The target was a DUF2635 domain-containing protein from Agarivorans sp. B2Z047, possibly represented here by just one of its domains. Its site comprised a loop and a neighbouring helix, with several arginines set among hydrophobic side chains.

Target sequence: MIKKLLIPKAGLVVRDLHGRRLPVKGAVKTFSAFWRRRVKDGDVIAQQPPKQPKAAKSKSGIKGDNT

The starting design was a helical minibinder of 80 residues: SPEERIEILKIIIKALIQEMRTAKTIMDLKEIYANILISLRSMKEAAKGMPKAMREAERLEKEAKSIFKEMLAKLEKENN

Here is the predicted structure of the unmutated complex.
């Protein structure tokens, strides 16, 4: 499964297969044929999903880069 | 509201049915039909207790199935 950040074109209300509005700032969804068609038609922009920042309590105190 | 959601889903399903008519491959046709079935399920869920809306959903389901079969036969003929 490939996920993309799906952002509706400015000023356009876009809805999913369940009739729910795609948020103006976008949402991460499976990049299905439905959404690929919306991108092809110019109604939705597909972007790489934002990377989640690592949590503040990271276990990286043991560094893998070992310098 | 359920009534507003049902009207939106009717528009989505009708648009997807027209997309089936423009499908160029059997894979695309099958994917569009699967999406129609997802939207129909949501419409039927919202239409519980609403007999007119349920009959509308059932009519759209029959139409989608008919068009799917027609387009599948057309595309299979073109690939053979």

The target's loop contributed Arg15, Asp16, Leu17, His18, Gly19 and Arg20, while Ser32 led into the helix bearing Ala33, Phe34, Arg36, Arg37, Arg38 and Asp41. All structures and effects described here were predicted by computation, and none was tested in an experiment. Each mutant was made from the running best and compared with it, beginning with the starting design, which could not be placed reliably on the target.

The first mutant, R5W in the binder's first helix, had lower predicted affinity. A flexible, positively charged side chain gave way to a bulky aromatic one, but neither version had a dependable binding mode, so the loss could not be traced to a contact.

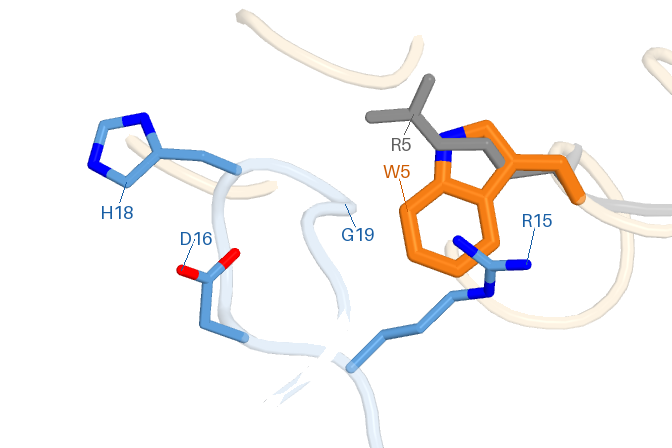
R5W near target Arg15, Asp16, His18 and Gly19, with the old binder laid onto the new pose, the old side chain in gray, the new one in orange and target residues in blue. The close-ups each come from a single predicted structure, whose polar contacts are dashed; the text counts only contacts that most of the models share.

S39M, in the second helix, scored below the starting design. The swap replaced a small hydroxyl-bearing residue with a longer, nonpolar one. The binder's placement remained uncertain, leaving open whether size or polarity mattered.

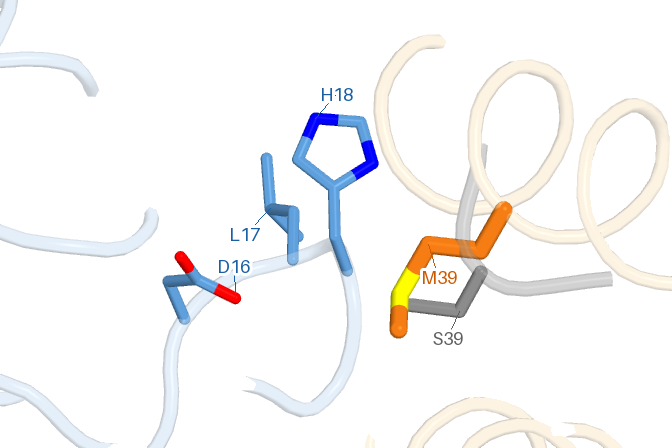
S39M beside target Asp16, Leu17 and His18.

The double mutant I8L+E31Q was expected to reduce affinity. It moved a hydrophobic branch in the first helix and neutralized a carboxylate in the second. With both made together and no trustworthy geometry, neither swap could be singled out.

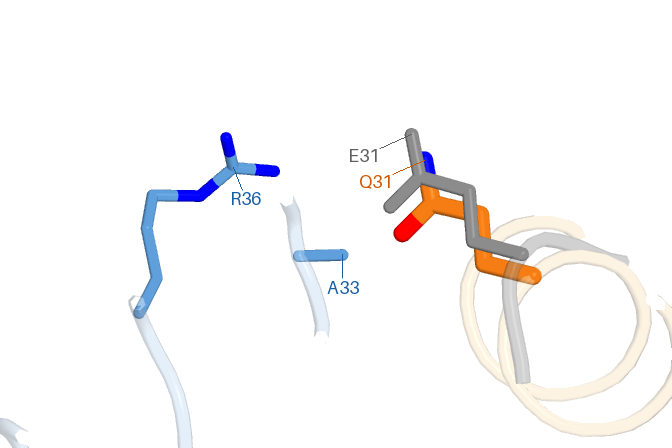
The E31Q swap with target Ala33 and Arg36.

L9F was predicted to destabilize the complex. This first-helix position stayed hydrophobic but acquired a larger, flat ring. The modelled complex was too uncertain to show how that shape was received.

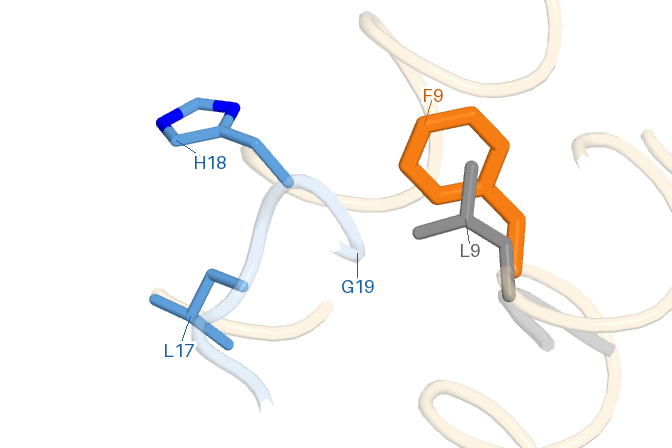
L9F alongside target Leu17, His18 and Gly19.

With I8H+L16W, predicted affinity was lower. Both swaps put rings in place of aliphatic side chains on the first helix, one more polar and the other much larger. No reliable contacts emerged to explain the result.

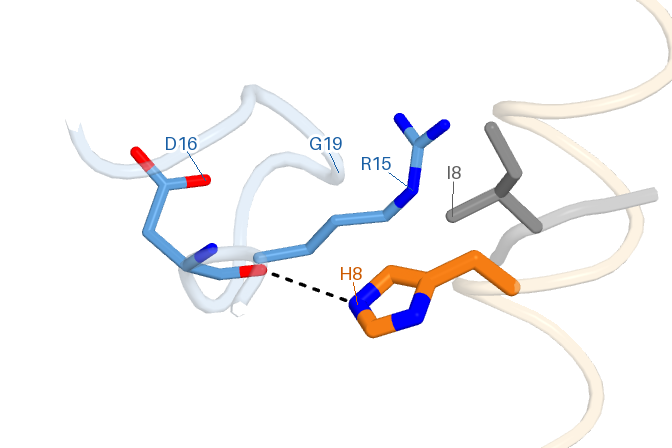
The I8H swap near target Arg15, Asp16 and Gly19.

E19R scored about level with the starting design and was not kept. Reversing this charge on the first helix left the binder without a well-defined position, so the tie revealed little about the residue's surroundings.

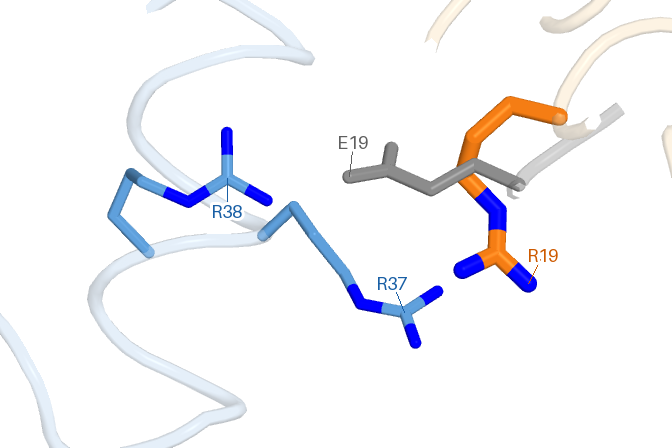
E19R with target Arg37 and Arg38.

I12D was expected to reduce affinity, and the starting design remained the running best. Aspartate is costly to bury and is a poor helix former, either of which might have mattered in the first helix, but the unresolved binding mode offered no evidence.

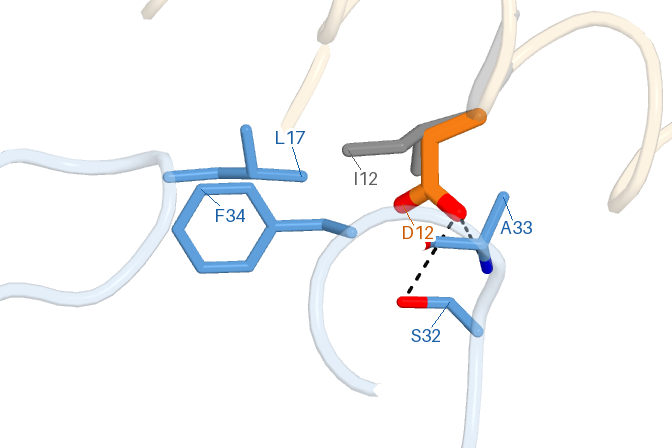
I12D near target Leu17, Ser32, Ala33 and Phe34, with the old binder superimposed on the new pose.

N35D, in the second helix, was predicted to stabilize the complex greatly and became the running best. Where the asparagine version had lacked a settled orientation, binder Asp35 now rested against target Leu17, hydrogen-bonded to the backbone of Phe34 and formed a salt bridge with Arg37. Asparagine and aspartate are nearly the same size, so the gain probably came from the carboxylate itself. Target Phe34 lay at the start of a helix, where exposed backbone NH groups and a partial positive charge tend to welcome an anion, and the nearby arginine would have added to that attraction.

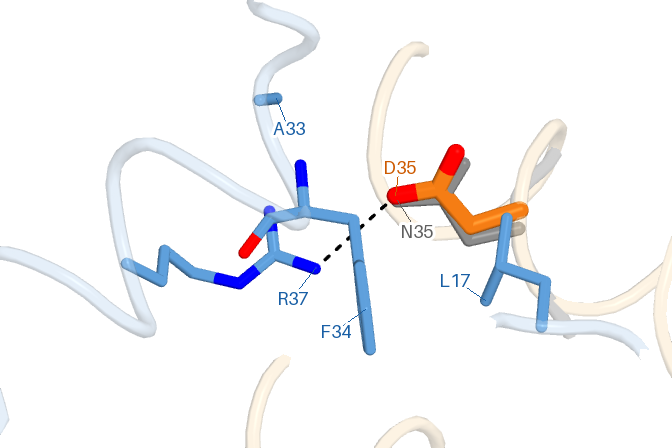
N35D among target Leu17, Ala33, Phe34 and Arg37.

I32L+I38Y, both in the second helix, scored far below the new running best. Binder Ile32 had touched target Arg37, whereas leucine met Ala33. Tyr38 retained the isoleucine's contact with target Leu17 and reached His18, to which it hydrogen-bonded. Elsewhere, binder Asp28 gained a salt bridge to target Arg36 and binder Asp35 a hydrogen bond to target Ser32, while binder Glu31 lost touch with target Ala33. The added polar contacts did not explain so large a loss. The tyrosine may have been too bulky, or the leucine a poorer fit, but their effects were not separated.

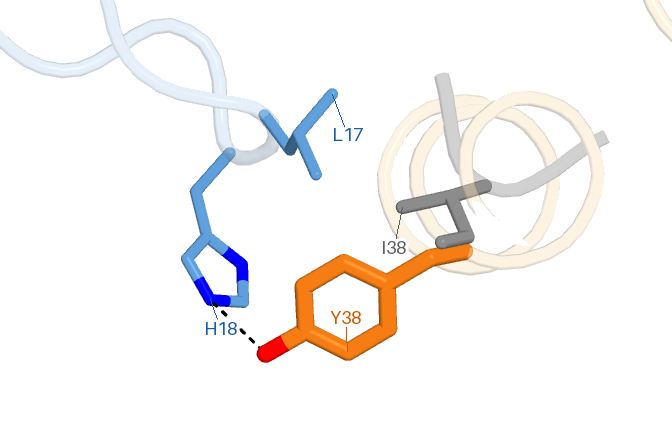
The I38Y swap beside target Leu17 and His18.

E19M was expected to enhance affinity and was carried forward with N35D. Binder Glu19 had lain against target Arg37 and formed salt bridges with Arg37 and Arg38. Methionine surrendered that charge pairing and settled against Ala33 and Arg37. Along the same binder helix, Glu4 gained a salt bridge to target Arg15, Arg5 met target Gly19 and Ile12 met target Phe34, although Ile32 in the second helix parted from target Arg37. Exposed salt bridges often yield little once the cost of shedding water is paid, and an arginine's hydrocarbon stem offers a surface for nonpolar contact. The gain plausibly reflected such packing, together with a better seating of the first helix.

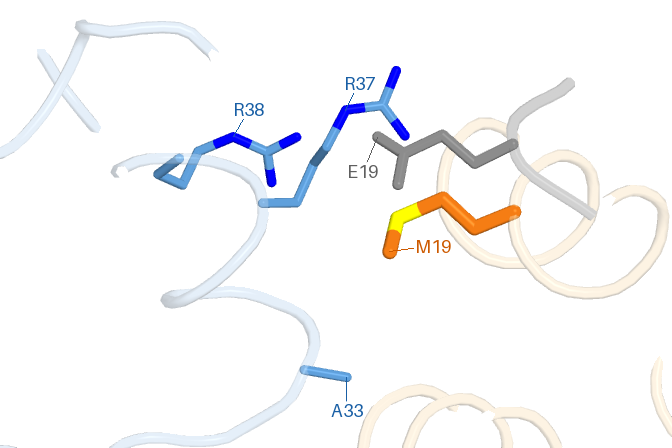
E19M with target Ala33, Arg37 and Arg38.

Predicted affinity was essentially unchanged by E4R, and the running best kept its glutamate. The salt bridge from binder Glu4 to target Arg15 was replaced by a close approach of positive charges. That this cost so little suggested a peripheral pairing, near the start of the first helix, where water could screen the charges.

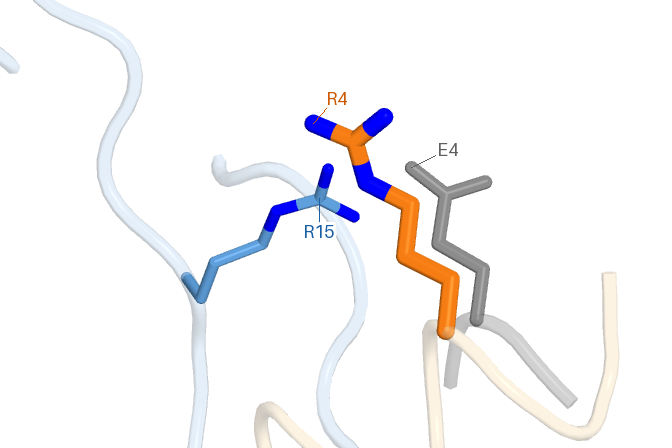
E4R next to target Arg15.

L16Y was predicted to destabilize the complex severely. Binder Leu16, in the first helix, had nestled against target Phe34, and with tyrosine there the binder could no longer be positioned with confidence. A longer, rigid side chain ending in a hydroxyl probably did not fit the nonpolar space that leucine had occupied.

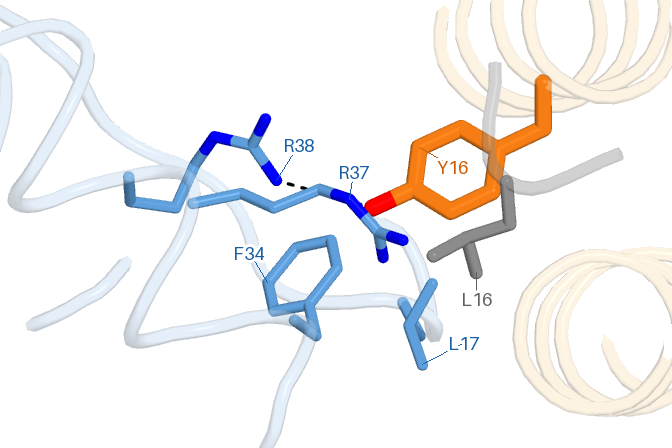
L16Y among target Leu17, Phe34, Arg37 and Arg38.

The mutant E4K+E31Y scored below the running best. Binder Lys4 brought a like charge close to target Arg15 in place of a salt bridge. On the second helix, Tyr31 gave up the glutamate's salt bridge with target Arg36 and touched target Met1 instead. The earlier tolerance of arginine at binder position 4 made position 31 the likelier source of the loss, although neither swap was tried alone.

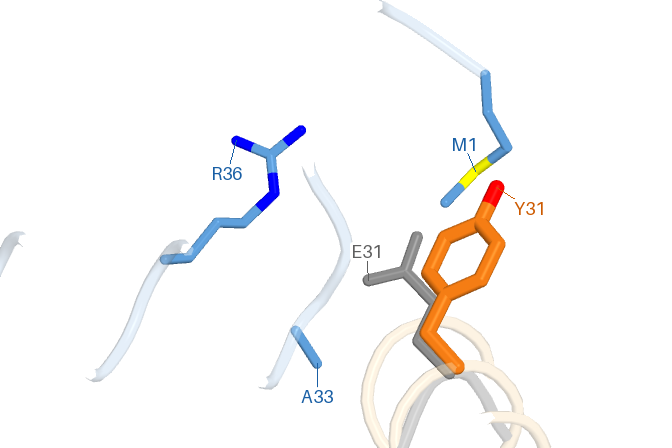
The E31Y swap with target Met1, Ala33 and Arg36.

For I12V, predicted affinity was much lower. Both isoleucine and valine at this first-helix position contacted target Phe34, so the contacts alone did not account for the drop. Valine is shorter by a methylene group and may have left a gap in a closely packed region. A need for sufficient nonpolar bulk would also fit the earlier result with aspartate.

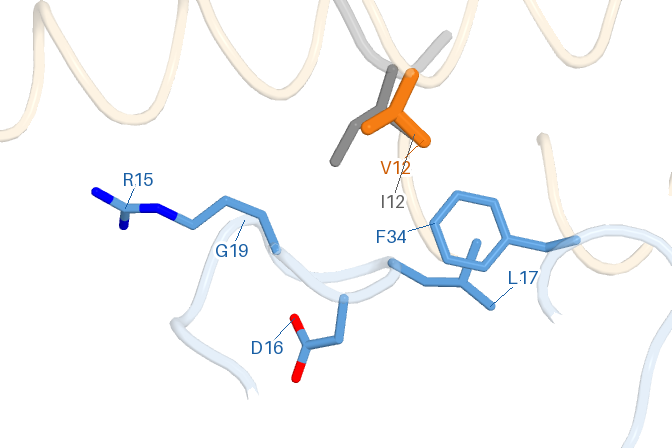
I12V near target Arg15, Asp16, Leu17, Gly19 and Phe34.

A15E+E31D scored above the running best and replaced it. Binder Ala15, in the first helix, had made no lasting contact with the target, whereas glutamate reached a salt bridge with target Arg38, despite also approaching the negative charge of Asp41. Binder Asp31 preserved the salt bridge that glutamate had made with target Arg36, and added contact with Ser32 and Ala33 and a hydrogen bond to the Ala33 backbone. The shorter side chain appeared to hold its carboxylate nearer the start of the target helix. Either swap, or both, could have supplied the gain.

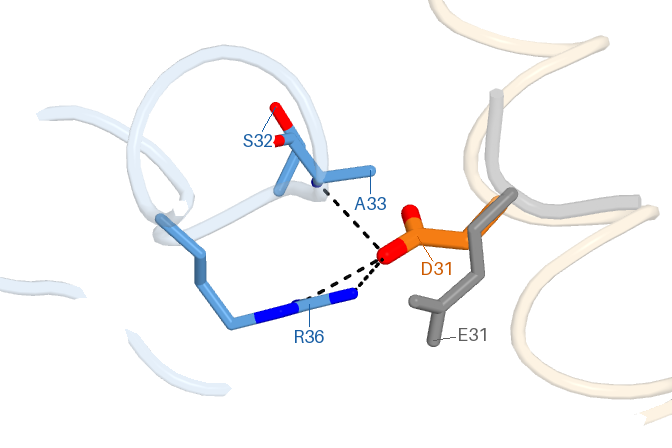
The E31D swap beside target Ser32, Ala33 and Arg36.

K62R, in the third helix, was expected to leave affinity about the same and was not adopted. Neither lysine nor arginine engaged the target consistently, and the charge was conserved. Binder Asp31 lost its contact with target Ser32, with no evident consequence.

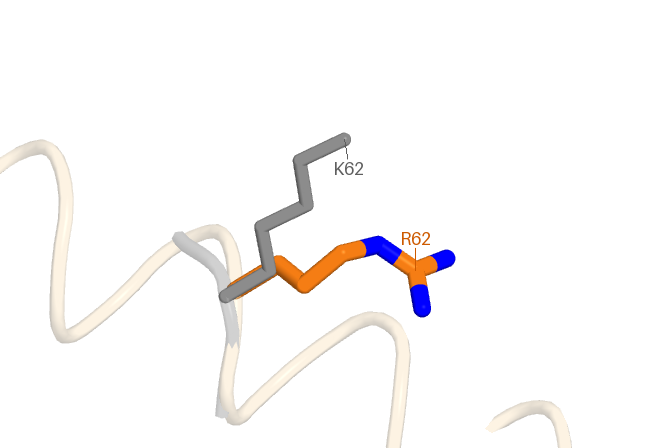
K62R, with no target residue near enough to be drawn.

The best design overall was therefore A15E+E19M+E31D+N35D. Its predicted affinity was far higher than that of the starting design, and its interface was modelled with confidence.

Final sequence: SPEERIEILKIIIKELIQMMRTAKTIMDLKDIYADILISLRSMKEAAKGMPKAMREAERLEKEAKSIFKEMLAKLEKENN

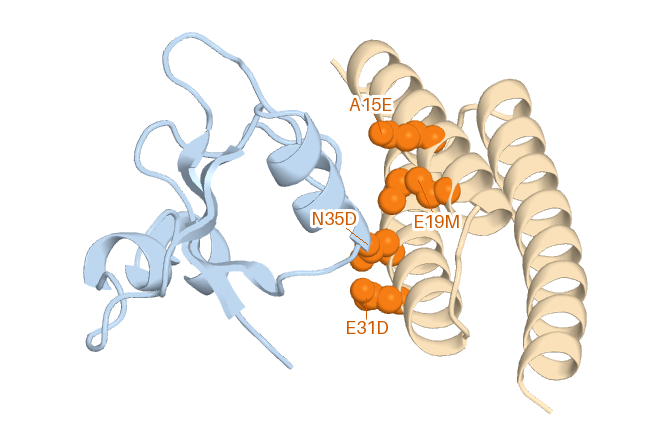
The whole final complex, with the target in pale blue, the binder in pale orange and the side chains that differ from the start as orange spheres.

Taken together, the predictions favored a binder that presented short acidic side chains to the start of the target helix. The clearest case was binder Asp35, which in the final complex touched target Leu17 and hydrogen-bonded to Ser32 and to the backbone of Ala33 and Phe34. Its earlier salt bridge to Arg37 was absent there, suggesting that backbone recognition was its more durable role. Binder Asp31 also engaged that backbone and joined binder Asp28 in pairing with target Arg36, while binder Glu15 paired with target Arg38.

Beside these acids, the predictions favored closely fitted, nonaromatic hydrophobic residues: binder Ile12 and Leu16 against target Phe34, and binder Met19 against target Ala33 and Arg37. Binder Ile32 and Ile38 extended this surface to target Ala33 and Leu17, respectively. The target loop was met by binder Arg5, Ile8 and Leu9, with further hydrogen bonds from the small Ser39 and Ser42.

The changes to avoid, by these predictions, were shortening or charging binder Ile12, replacing Ser39 with methionine, and introducing aromatic bulk into the binding face, since every mutant that added a ring scored lower, though some carried a second swap. Binder positions 4 and 62 tolerated arginine. Nor did every target arginine call for an acidic partner: negative charge appeared most useful where it could also accept backbone hydrogen bonds, and at binder position 19 a nonpolar side chain was preferred to a salt-bridging one.